Scientist: The target is a STAS domain-containing protein, and the starting design is a 94-residue minibinder. How does it sit?

Target: MKIPILRLGNILLASIQVDLTDQDALEFQSDMLRMVTETDASGVVIDITALDVVDSFLAQTFNDIATMVQLLGAEVVLCGMQPAVAVTLVEMGRQLVGVETALNLDRGMEKINLRLKARQGSAPKEDRDDG

Starting design: SELEEEIRKKLENASTEELVEEFKELLKSEDKLEEAAIVLFVIMERAFEDPEIRKALLKKLKKMRKEAKTEEERKRFARVRGMVVKRFFEQQNQ

This is the structural model for those sequences.
Amino acid sequence: MKIPILRLGNILLASIQVDLTDQDALEFQSDMLRMVTETDASGVVIDITALDVVDSFLAQTFNDIATMVQLLGAEVVLCGMQPAVAVTLVEMGRQLVGVETALNLDRGMEKINLRLKARQGSAPKEDRDDG
Amino acid sequence: SELEEEIRKKLENASTEELVEEFKELLKSEDKLEEAAIVLFVIMERAFEDPEIRKALLKKLKKMRKEAKTEEERKRFARVRGMVVKRFFEQQNQ
Repeated sequence: MKIPILRLGNILLASIQVDLTDQDALEFQSDMLRMVTETDASGVVIDITALDVVDSFLAQTFNDIATMVQLLGAEVVLCGMQPAVAVTLVEMGRQLVGVETALNLDRGMEKINLRLKARQGSAPKEDRDDG
Repeated sequence: SELEEEIRKKLENASTEELVEEFKELLKSEDKLEEAAIVLFVIMERAFEDPEIRKALLKKLKKMRKEAKTEEERKRFARVRGMVVKRFFEQQNQ
């Protein structure tokens, strides 16, 4: 199964709607990394609201994606964690440096935009481009 | 490759600061982007090994990117990112 990755300006968004096989998770990782480099994305938001449980392979895959995306220069937000998923990811979270979490997609989008604005705040001001 | 082996040996005991400074210096030249990609890939490997090293490297890379304001520097970084992702997938096929 292929997970769609949406472009919203300079932000990439993925909503994981089904449980992933190990192969699906690796394909998602590959697609995300390719999209970040091809689009020069500044931020990535991953919505996992639909996941009831996360096994260790998927948790490690999220960690790998987050690490690589951040090393490639983009901000990462993970949103929509259910309680059982949050417990699993907290064990991995001691290693998820720089990844913000959010209650849901709306809050996740707010956080990624805030982080991108903060990034720009130490540079010359840019005019807002509403076009 | 012999270039990669030379770079890895040079950086074998490098601190997080030394790794990022080497990467930053290599990014200044169009002629050194292959070397820059190797260094960034080494940075990635170190970040995967230890969460505290990861934290330090991410912080230093973020600072470097804030200091690099020209379009040319951004373009060189973007090219190097593509090279690193390619190397990552090549390594996974082993």

Colleague: Its third, fourth and fifth helices cover a mostly helical patch, with hydrophobic side chains around target Leu33, Met68, Leu71 and Leu72 and salt bridges to target Asp40 and Glu75. Every structure here is computed, and every verdict on binding comes from a prediction of the interface, with nothing measured. Each mutant is compared with its parent, the best design so far.

Scientist: Take R65V with F89K. Binder Arg65 hydrogen-bonds to target Gly73's backbone, near target Arg119, and binder Phe89 rests on target Ser30 and Leu33.

Colleague: That ranks far worse, and the model cannot place the binder reliably. Valine's side chain cannot hydrogen-bond, and lysine brings charge beside a leucine, so either swap could be responsible.

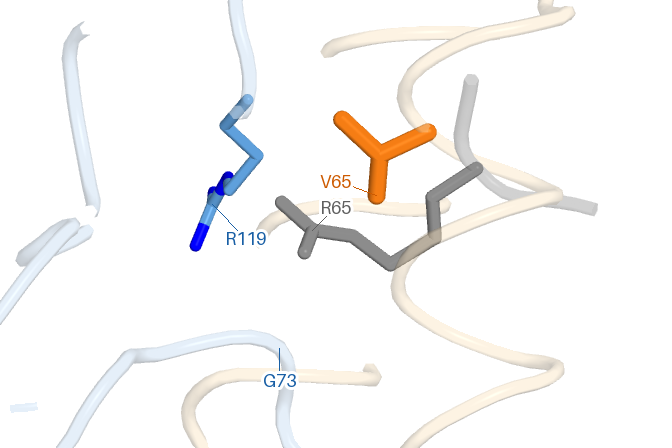
R65V overlaid on the parent's pose, with the old side chain gray, the new one orange, and target Gly73 and Arg119 blue. Each close-up shows one of several predicted models, with close polar atoms joined by dashes; the discussion ignores those that don't recur across predictions.

Scientist: What about R54Y and L61N? Binder Arg54 lies against target Thr67, and Leu61 just grazes target Leu71.

Colleague: The predicted effect is strongly negative, with no trustworthy docking. Tyrosine may be too bulky there, or asparagine too polar beside the target's leucine.

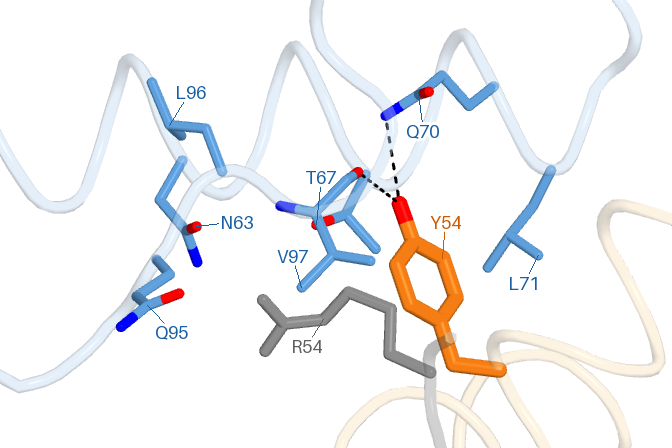
R54Y with nearby target residues, including Thr67, Gln70 and Val97.

Scientist: And K62Q with R65S? Binder Lys62 pairs with target Glu75 near target Arg115, while Arg65 has that bond to target Gly73.

Colleague: This mutant is much less likely to bind, by the model, and its placement is uncertain. Relieving repulsion from the target's arginines probably cannot repay giving up a salt bridge and a long hydrogen-bond donor.

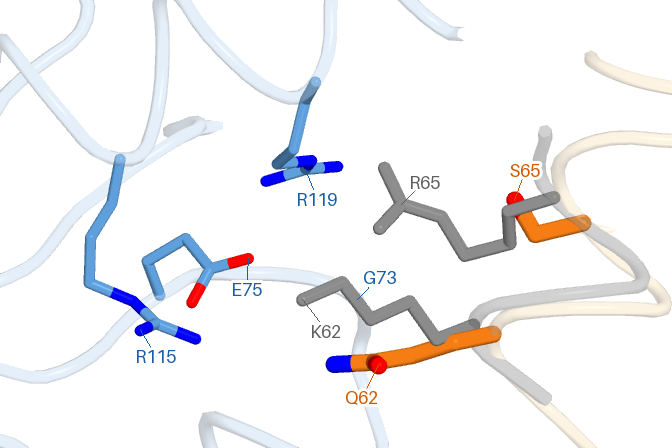
K62Q and R65S with target Gly73, Glu75, Arg115 and Arg119.

Scientist: Consider V85F and F89H. Binder Val85 nestles among target Leu33, Thr37 and Leu72, next to Phe89 on target Ser30 and Leu33.

Colleague: It ranks far lower, again without a dependable structure. A ring may overfill valine's space, though the more polar histidine could also contribute.

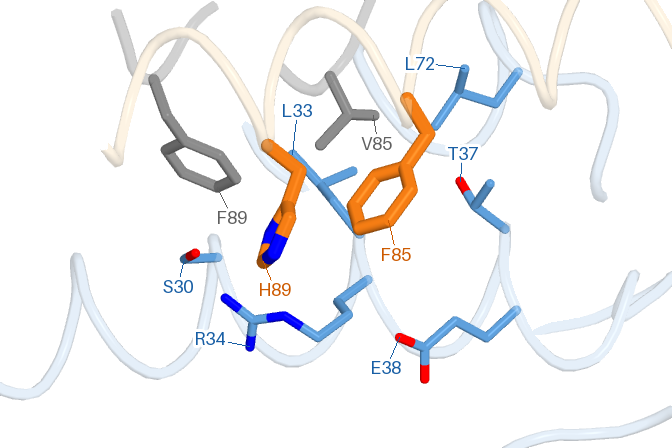
V85F and F89H with target residues including Ser30, Leu33, Thr37 and Leu72.

Scientist: How about R46K with L61W? Binder Arg46 has no consistent partner on the target, and Leu61 only brushes target Leu71.

Colleague: The pair ranks better and becomes the parent. Trp61 lies against target Leu71 and hydrogen-bonds to its backbone, and binder Ile43 now reaches that leucine too. Lys46 stays out of contact, so the likelier cause is tryptophan, which offers both a broad surface and an NH donor.

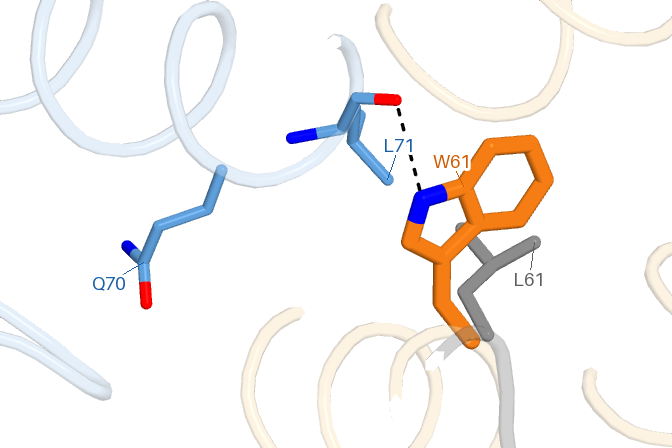
L61W beside target Gln70 and Leu71.

Scientist: Now R81E and F88L. Binder Arg81 forms a salt bridge with target Asp40 and bonds to target Leu72's backbone. Phe88 covers target Gln29, Leu33 and Met68.

Colleague: It is predicted to bind far worse, and no convincing complex emerges. Glutamate would plausibly repel the target's aspartate and cannot donate the backbone bond, while leucine offers less surface than phenylalanine.

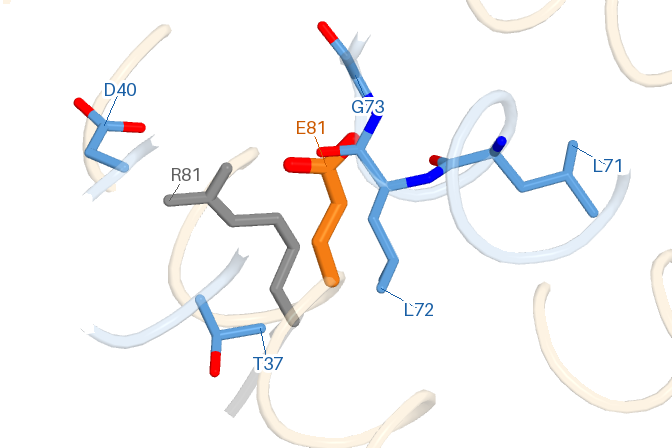
R81E overlaid on the parent's pose, with target residues including Thr37, Asp40 and Leu72.

Scientist: What do R74K and F89L do? Binder Arg74 makes no lasting contact, and in this parent Phe89 touches target Ser30 and Arg34.

Colleague: Together they rank higher, and both are carried forward. Leu89 keeps the contact with target Ser30, while Lys74 gains none. A smaller hydrophobic residue may fit this edge more easily, but the contacts don't explain the gain.

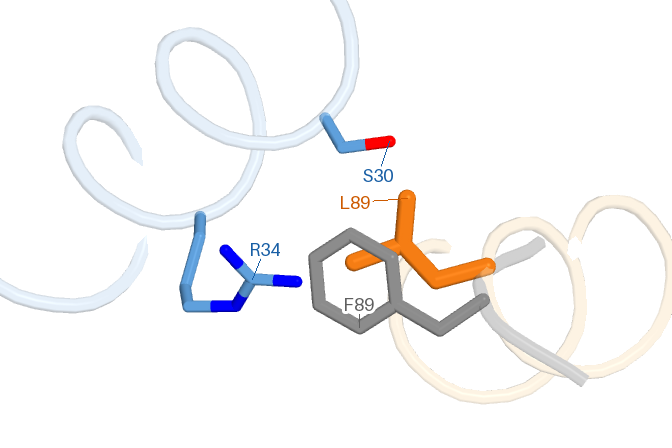
F89L with target Ser30 and Arg34.

Scientist: Take M44Y and K55W. Binder Met44 sits on target Met68, and Lys55 on target Val97.

Colleague: The predicted effect is heavily negative. Tyr44 adds a bond to target Leu71's backbone and Trp55 meets target Gly98, but the binder moves. Its Trp61 loses the backbone bonds it makes to target Gln70 and Leu71 in the parent. The added bulk probably forces the move.

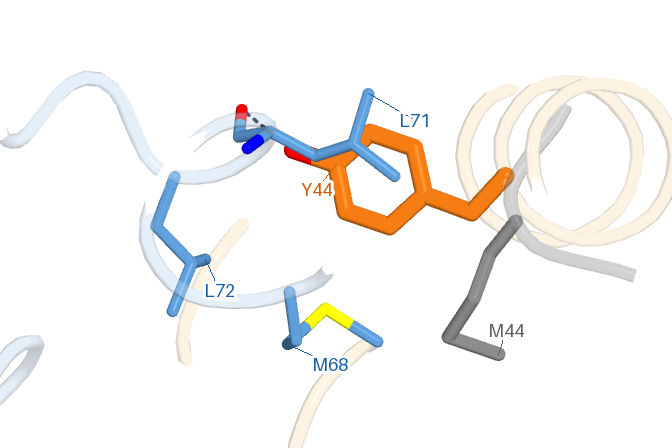
M44Y with target Met68, Leu71 and Leu72.

Scientist: And K66R with V85A? Binder Lys66 has no regular partner, while Val85 touches target Leu33, Thr37 and Leu72.

Colleague: That ranks lower. Arg66 finds no partner either, and Ala85 no longer reaches target Leu72. Binder Phe88 also lets go of target Met68. Alanine probably leaves the hollow underfilled.

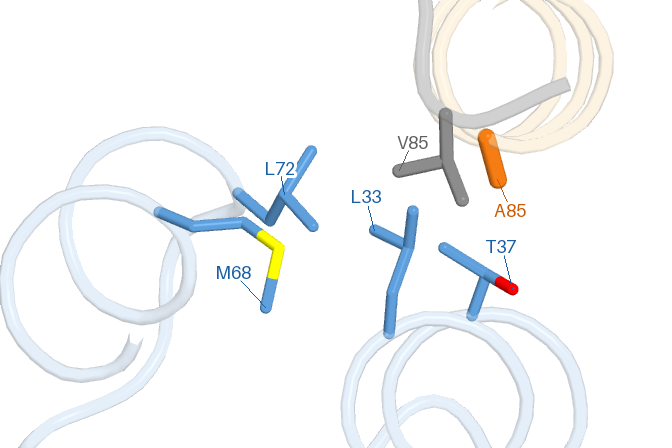
V85A among target Leu33, Thr37, Met68 and Leu72.

Scientist: What of R54I and K62Q? Binder Arg54 touches target Thr67, and Lys62 now hydrogen-bonds to target Gln70 and the backbone of target Gly98.

Colleague: By the model, binding is less likely. Ile54 meets target Val97, but Gln62 holds on to nothing, and binder Trp61 loses its bond to target Gln70. I suspect the loss of lysine's reach and charge, though isoleucine isn't cleared.

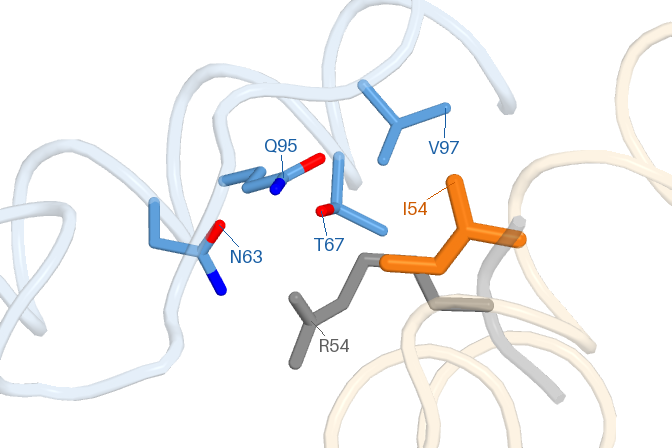
R54I with target Asn63, Thr67, Gln95 and Val97.

Scientist: Consider W61F with V85I. Binder Trp61 bonds to the backbone of target Gln70 and Leu71, and Val85 sits among target Leu33, Thr37 and Leu72.

Colleague: The mutant ranks much worse. Phe61 still touches target Leu71 but has no side-chain donor, Ile85 misses target Thr37, and binder Lys62 loses both hydrogen bonds. Modest as these swaps look, the missing NH or the extra carbon may unsettle the fit.

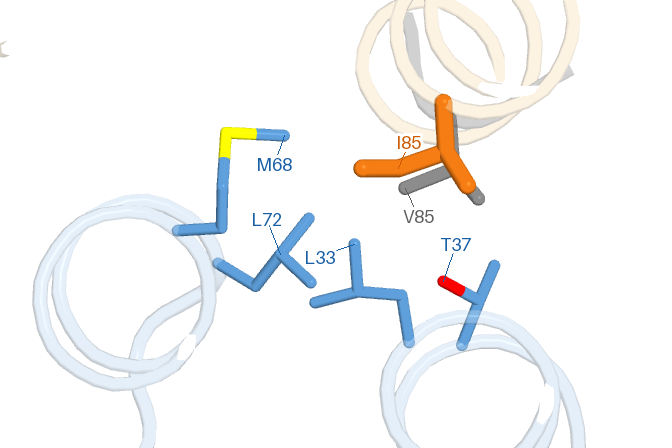
V85I among target Leu33, Thr37, Met68 and Leu72.

Scientist: How about V85Y with Q92H? Binder Val85 is in that same hollow, and Gln92 hydrogen-bonds to target Gln29 and Ser30.

Colleague: Predicted binding is far worse. Tyr85 touches target Leu33 and Arg34, leaving Thr37 and Leu72, while His92 loses contact and the binder sits differently. The ring probably doesn't fit, in keeping with the earlier phenylalanine mutant.

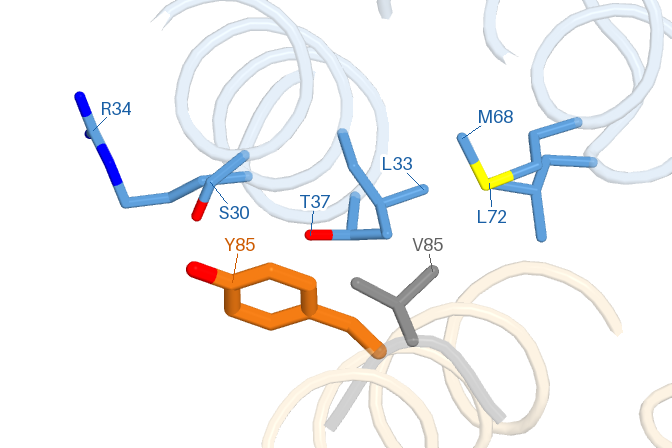
V85Y with target residues including Leu33, Arg34, Thr37 and Leu72.

Scientist: Now L58F and Q92T. Binder Leu58 lies against target Gln70 and Leu71, and Gln92 has its bonds to target Gln29 and Ser30.

Colleague: This one ranks lower. Phe58 spreads onto target Thr67 and Val97 as well, but binder Lys62 loses its hydrogen bonds and Thr92 has no stable contact. The ring may disturb its neighbor, or threonine may be too short.

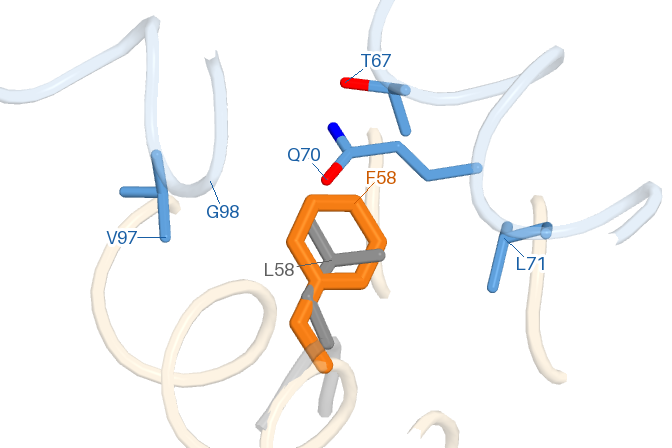
L58F with target Thr67, Gln70, Leu71, Val97 and Gly98.

Scientist: And Q92T alongside W61L? Those replace the binder's glutamine at target Gln29 and Ser30, and its tryptophan at target Gln70 and Leu71.

Colleague: The predicted effect is negative. Leu61 only skims target Leu71, Thr92 hardly reaches target Leu26 and Gln29, and the binder repositions, losing Lys62's hydrogen bonds. Those also vanished with phenylalanine at 61, so tryptophan may help hold this region in place.

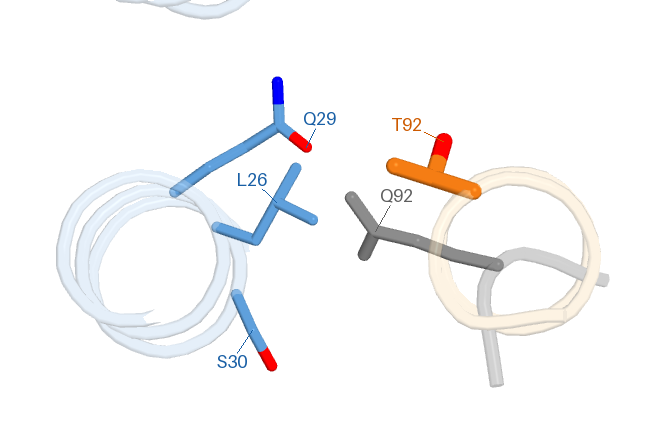
Q92T near target Leu26, Gln29 and Ser30.

Scientist: Take F48L with R54V. Binder Phe48 covers target Asp64, Thr67 and Met68, and Arg54 touches target Thr67.

Colleague: It is predicted to bind better, making it the new parent. Leu48 keeps the same partners, Val54 meets target Val97, and binder Lys62 regains its salt bridge with target Glu75. The backbone bonds to target Gln70 and Gly98 go, so they seem dispensable. Smaller side chains may let the helices settle, but isoleucine also reached target Val97 in a losing mutant, so that contact alone is no explanation.

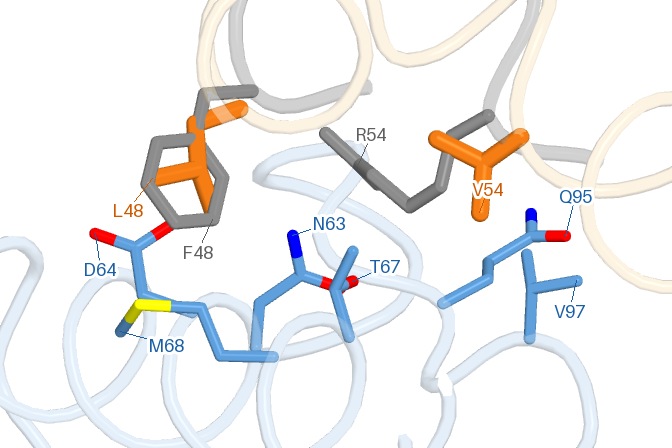
F48L and R54V with target residues including Asp64, Thr67, Met68 and Val97.

Scientist: What about M44V and Q92W? Binder Met44 touches target Met68 and Leu71, and Gln92 bonds to target Gln29 and Ser30.

Colleague: It ranks about the same, so the parent stays. Val44 keeps both partners. Trp92 covers target Gln29, Ser30, Leu33 and Met68, while binder Phe88 loses its hold on that patch. One ring appears simply to replace the other.

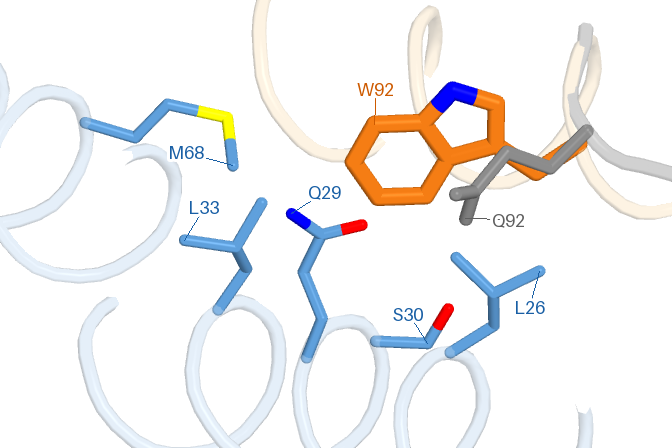
Q92W with target Leu26, Gln29, Ser30, Leu33 and Met68.

Scientist: And M44V with R81Y? Binder Met44 is on target Met68 and Leu71. Arg81 touches target Thr37, pairs with target Asp40 and bonds to target Leu72's backbone.

Colleague: That is far less likely to bind, by the model. Tyr81 bonds to target Met68's backbone and touches target Leu71 and Leu72, but the salt bridge is gone. The binder moves, and its residues 43, 44 and 58 leave target Leu71. Since M44V was tolerated in the previous mutant, losing arginine is the likelier cause.

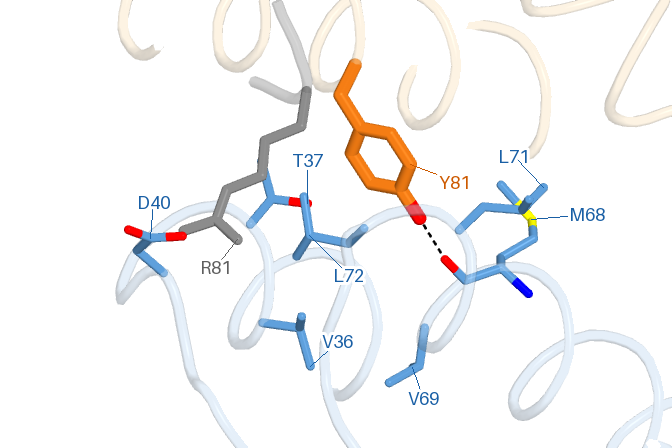
R81Y with target residues including Asp40, Met68, Leu71 and Leu72.

Scientist: Consider K59A with R81F. Binder Lys59 has no persistent contact, and Arg81 links target Asp40 and Leu72.

Colleague: It ranks far lower. Ala59 also lacks a partner, while Phe81 lies on target Leu71 and Leu72 with neither salt bridge nor hydrogen bond. Binder Lys62 loses target Gln70 too. Hydrophobic contact seems a poor substitute for arginine's polar links.

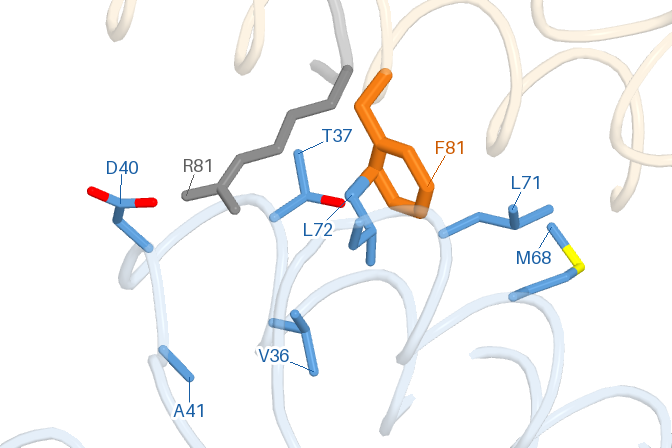
R81F with target residues including Thr37, Asp40, Leu71 and Leu72.

Scientist: How do F77Y and L89I fare? Binder Phe77 rests on target Leu72 and Gly73, and Leu89 on target Ser30 and Arg34.

Colleague: The predicted effect is neutral, and neither swap is kept. Tyr77 hydrogen-bonds to the backbone of target Leu71, Leu72 and Gly73, and Ile89 keeps leucine's partners. The new bonds may only repay the cost of taking a hydroxyl out of water.

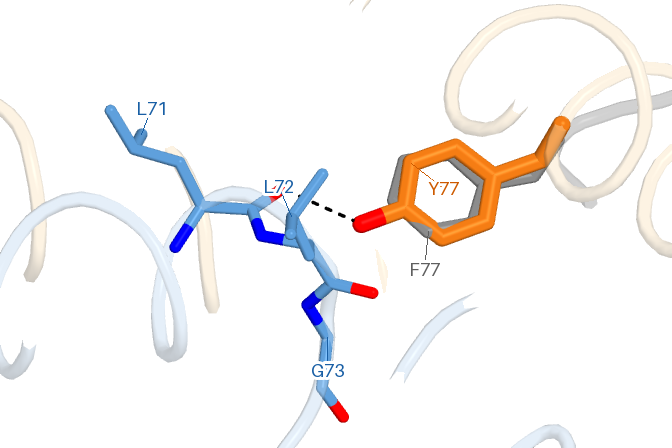
F77Y with target Leu71, Leu72 and Gly73.

Scientist: Which design comes out best overall?

Colleague: The one carrying R46K, F48L, R54V, L61W, R74K and F89L. It ranks far better than the start, and its predicted interface is confident.

Final design: SELEEEIRKKLENASTEELVEEFKELLKSEDKLEEAAIVLFVIMEKALEDPEIVKALLKKWKKMRKEAKTEEEKKRFARVRGMVVKRFLEQQNQ

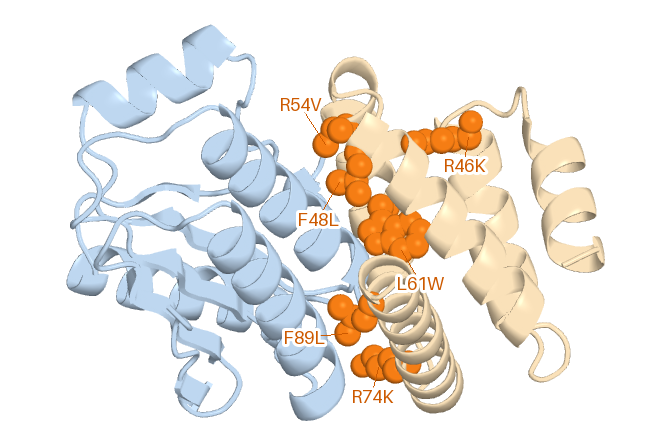
The whole final complex, with the target pale blue, the binder pale orange, and side chains that differ from the start as orange spheres.

Scientist: So what does this target want from a binder?

Colleague: The swaps came in pairs, so individual preferences are inferences. The predictions favor hydrophobic cover for target Met68, Leu71 and Leu72, supplied by binder Ile43, Met44, Leu48, Leu58, Phe77 and Phe88. They favor tryptophan at binder 61, which both covers target Leu71 and bonds to its backbone, and positive charge from binder Arg81 and Lys62 for target Asp40 and Glu75. Binder Arg65 also looks worth keeping.

Size seems to matter too. Valine suits binder 85, among target Leu33, Thr37 and Leu72, where smaller and larger residues all appeared in lower-ranking mutants. Valine also suits binder 54, and leucine or isoleucine suits 89. Glutamine at binder 92 supplies bonds to target Gln29 and Ser30.

The predictions argue against rings at binder 44, 54, 55, 58 and 85, against polar residues at 89, and against replacing Trp61, Lys62 or Arg81. They give little reward for extra contacts that displace those already holding the interface.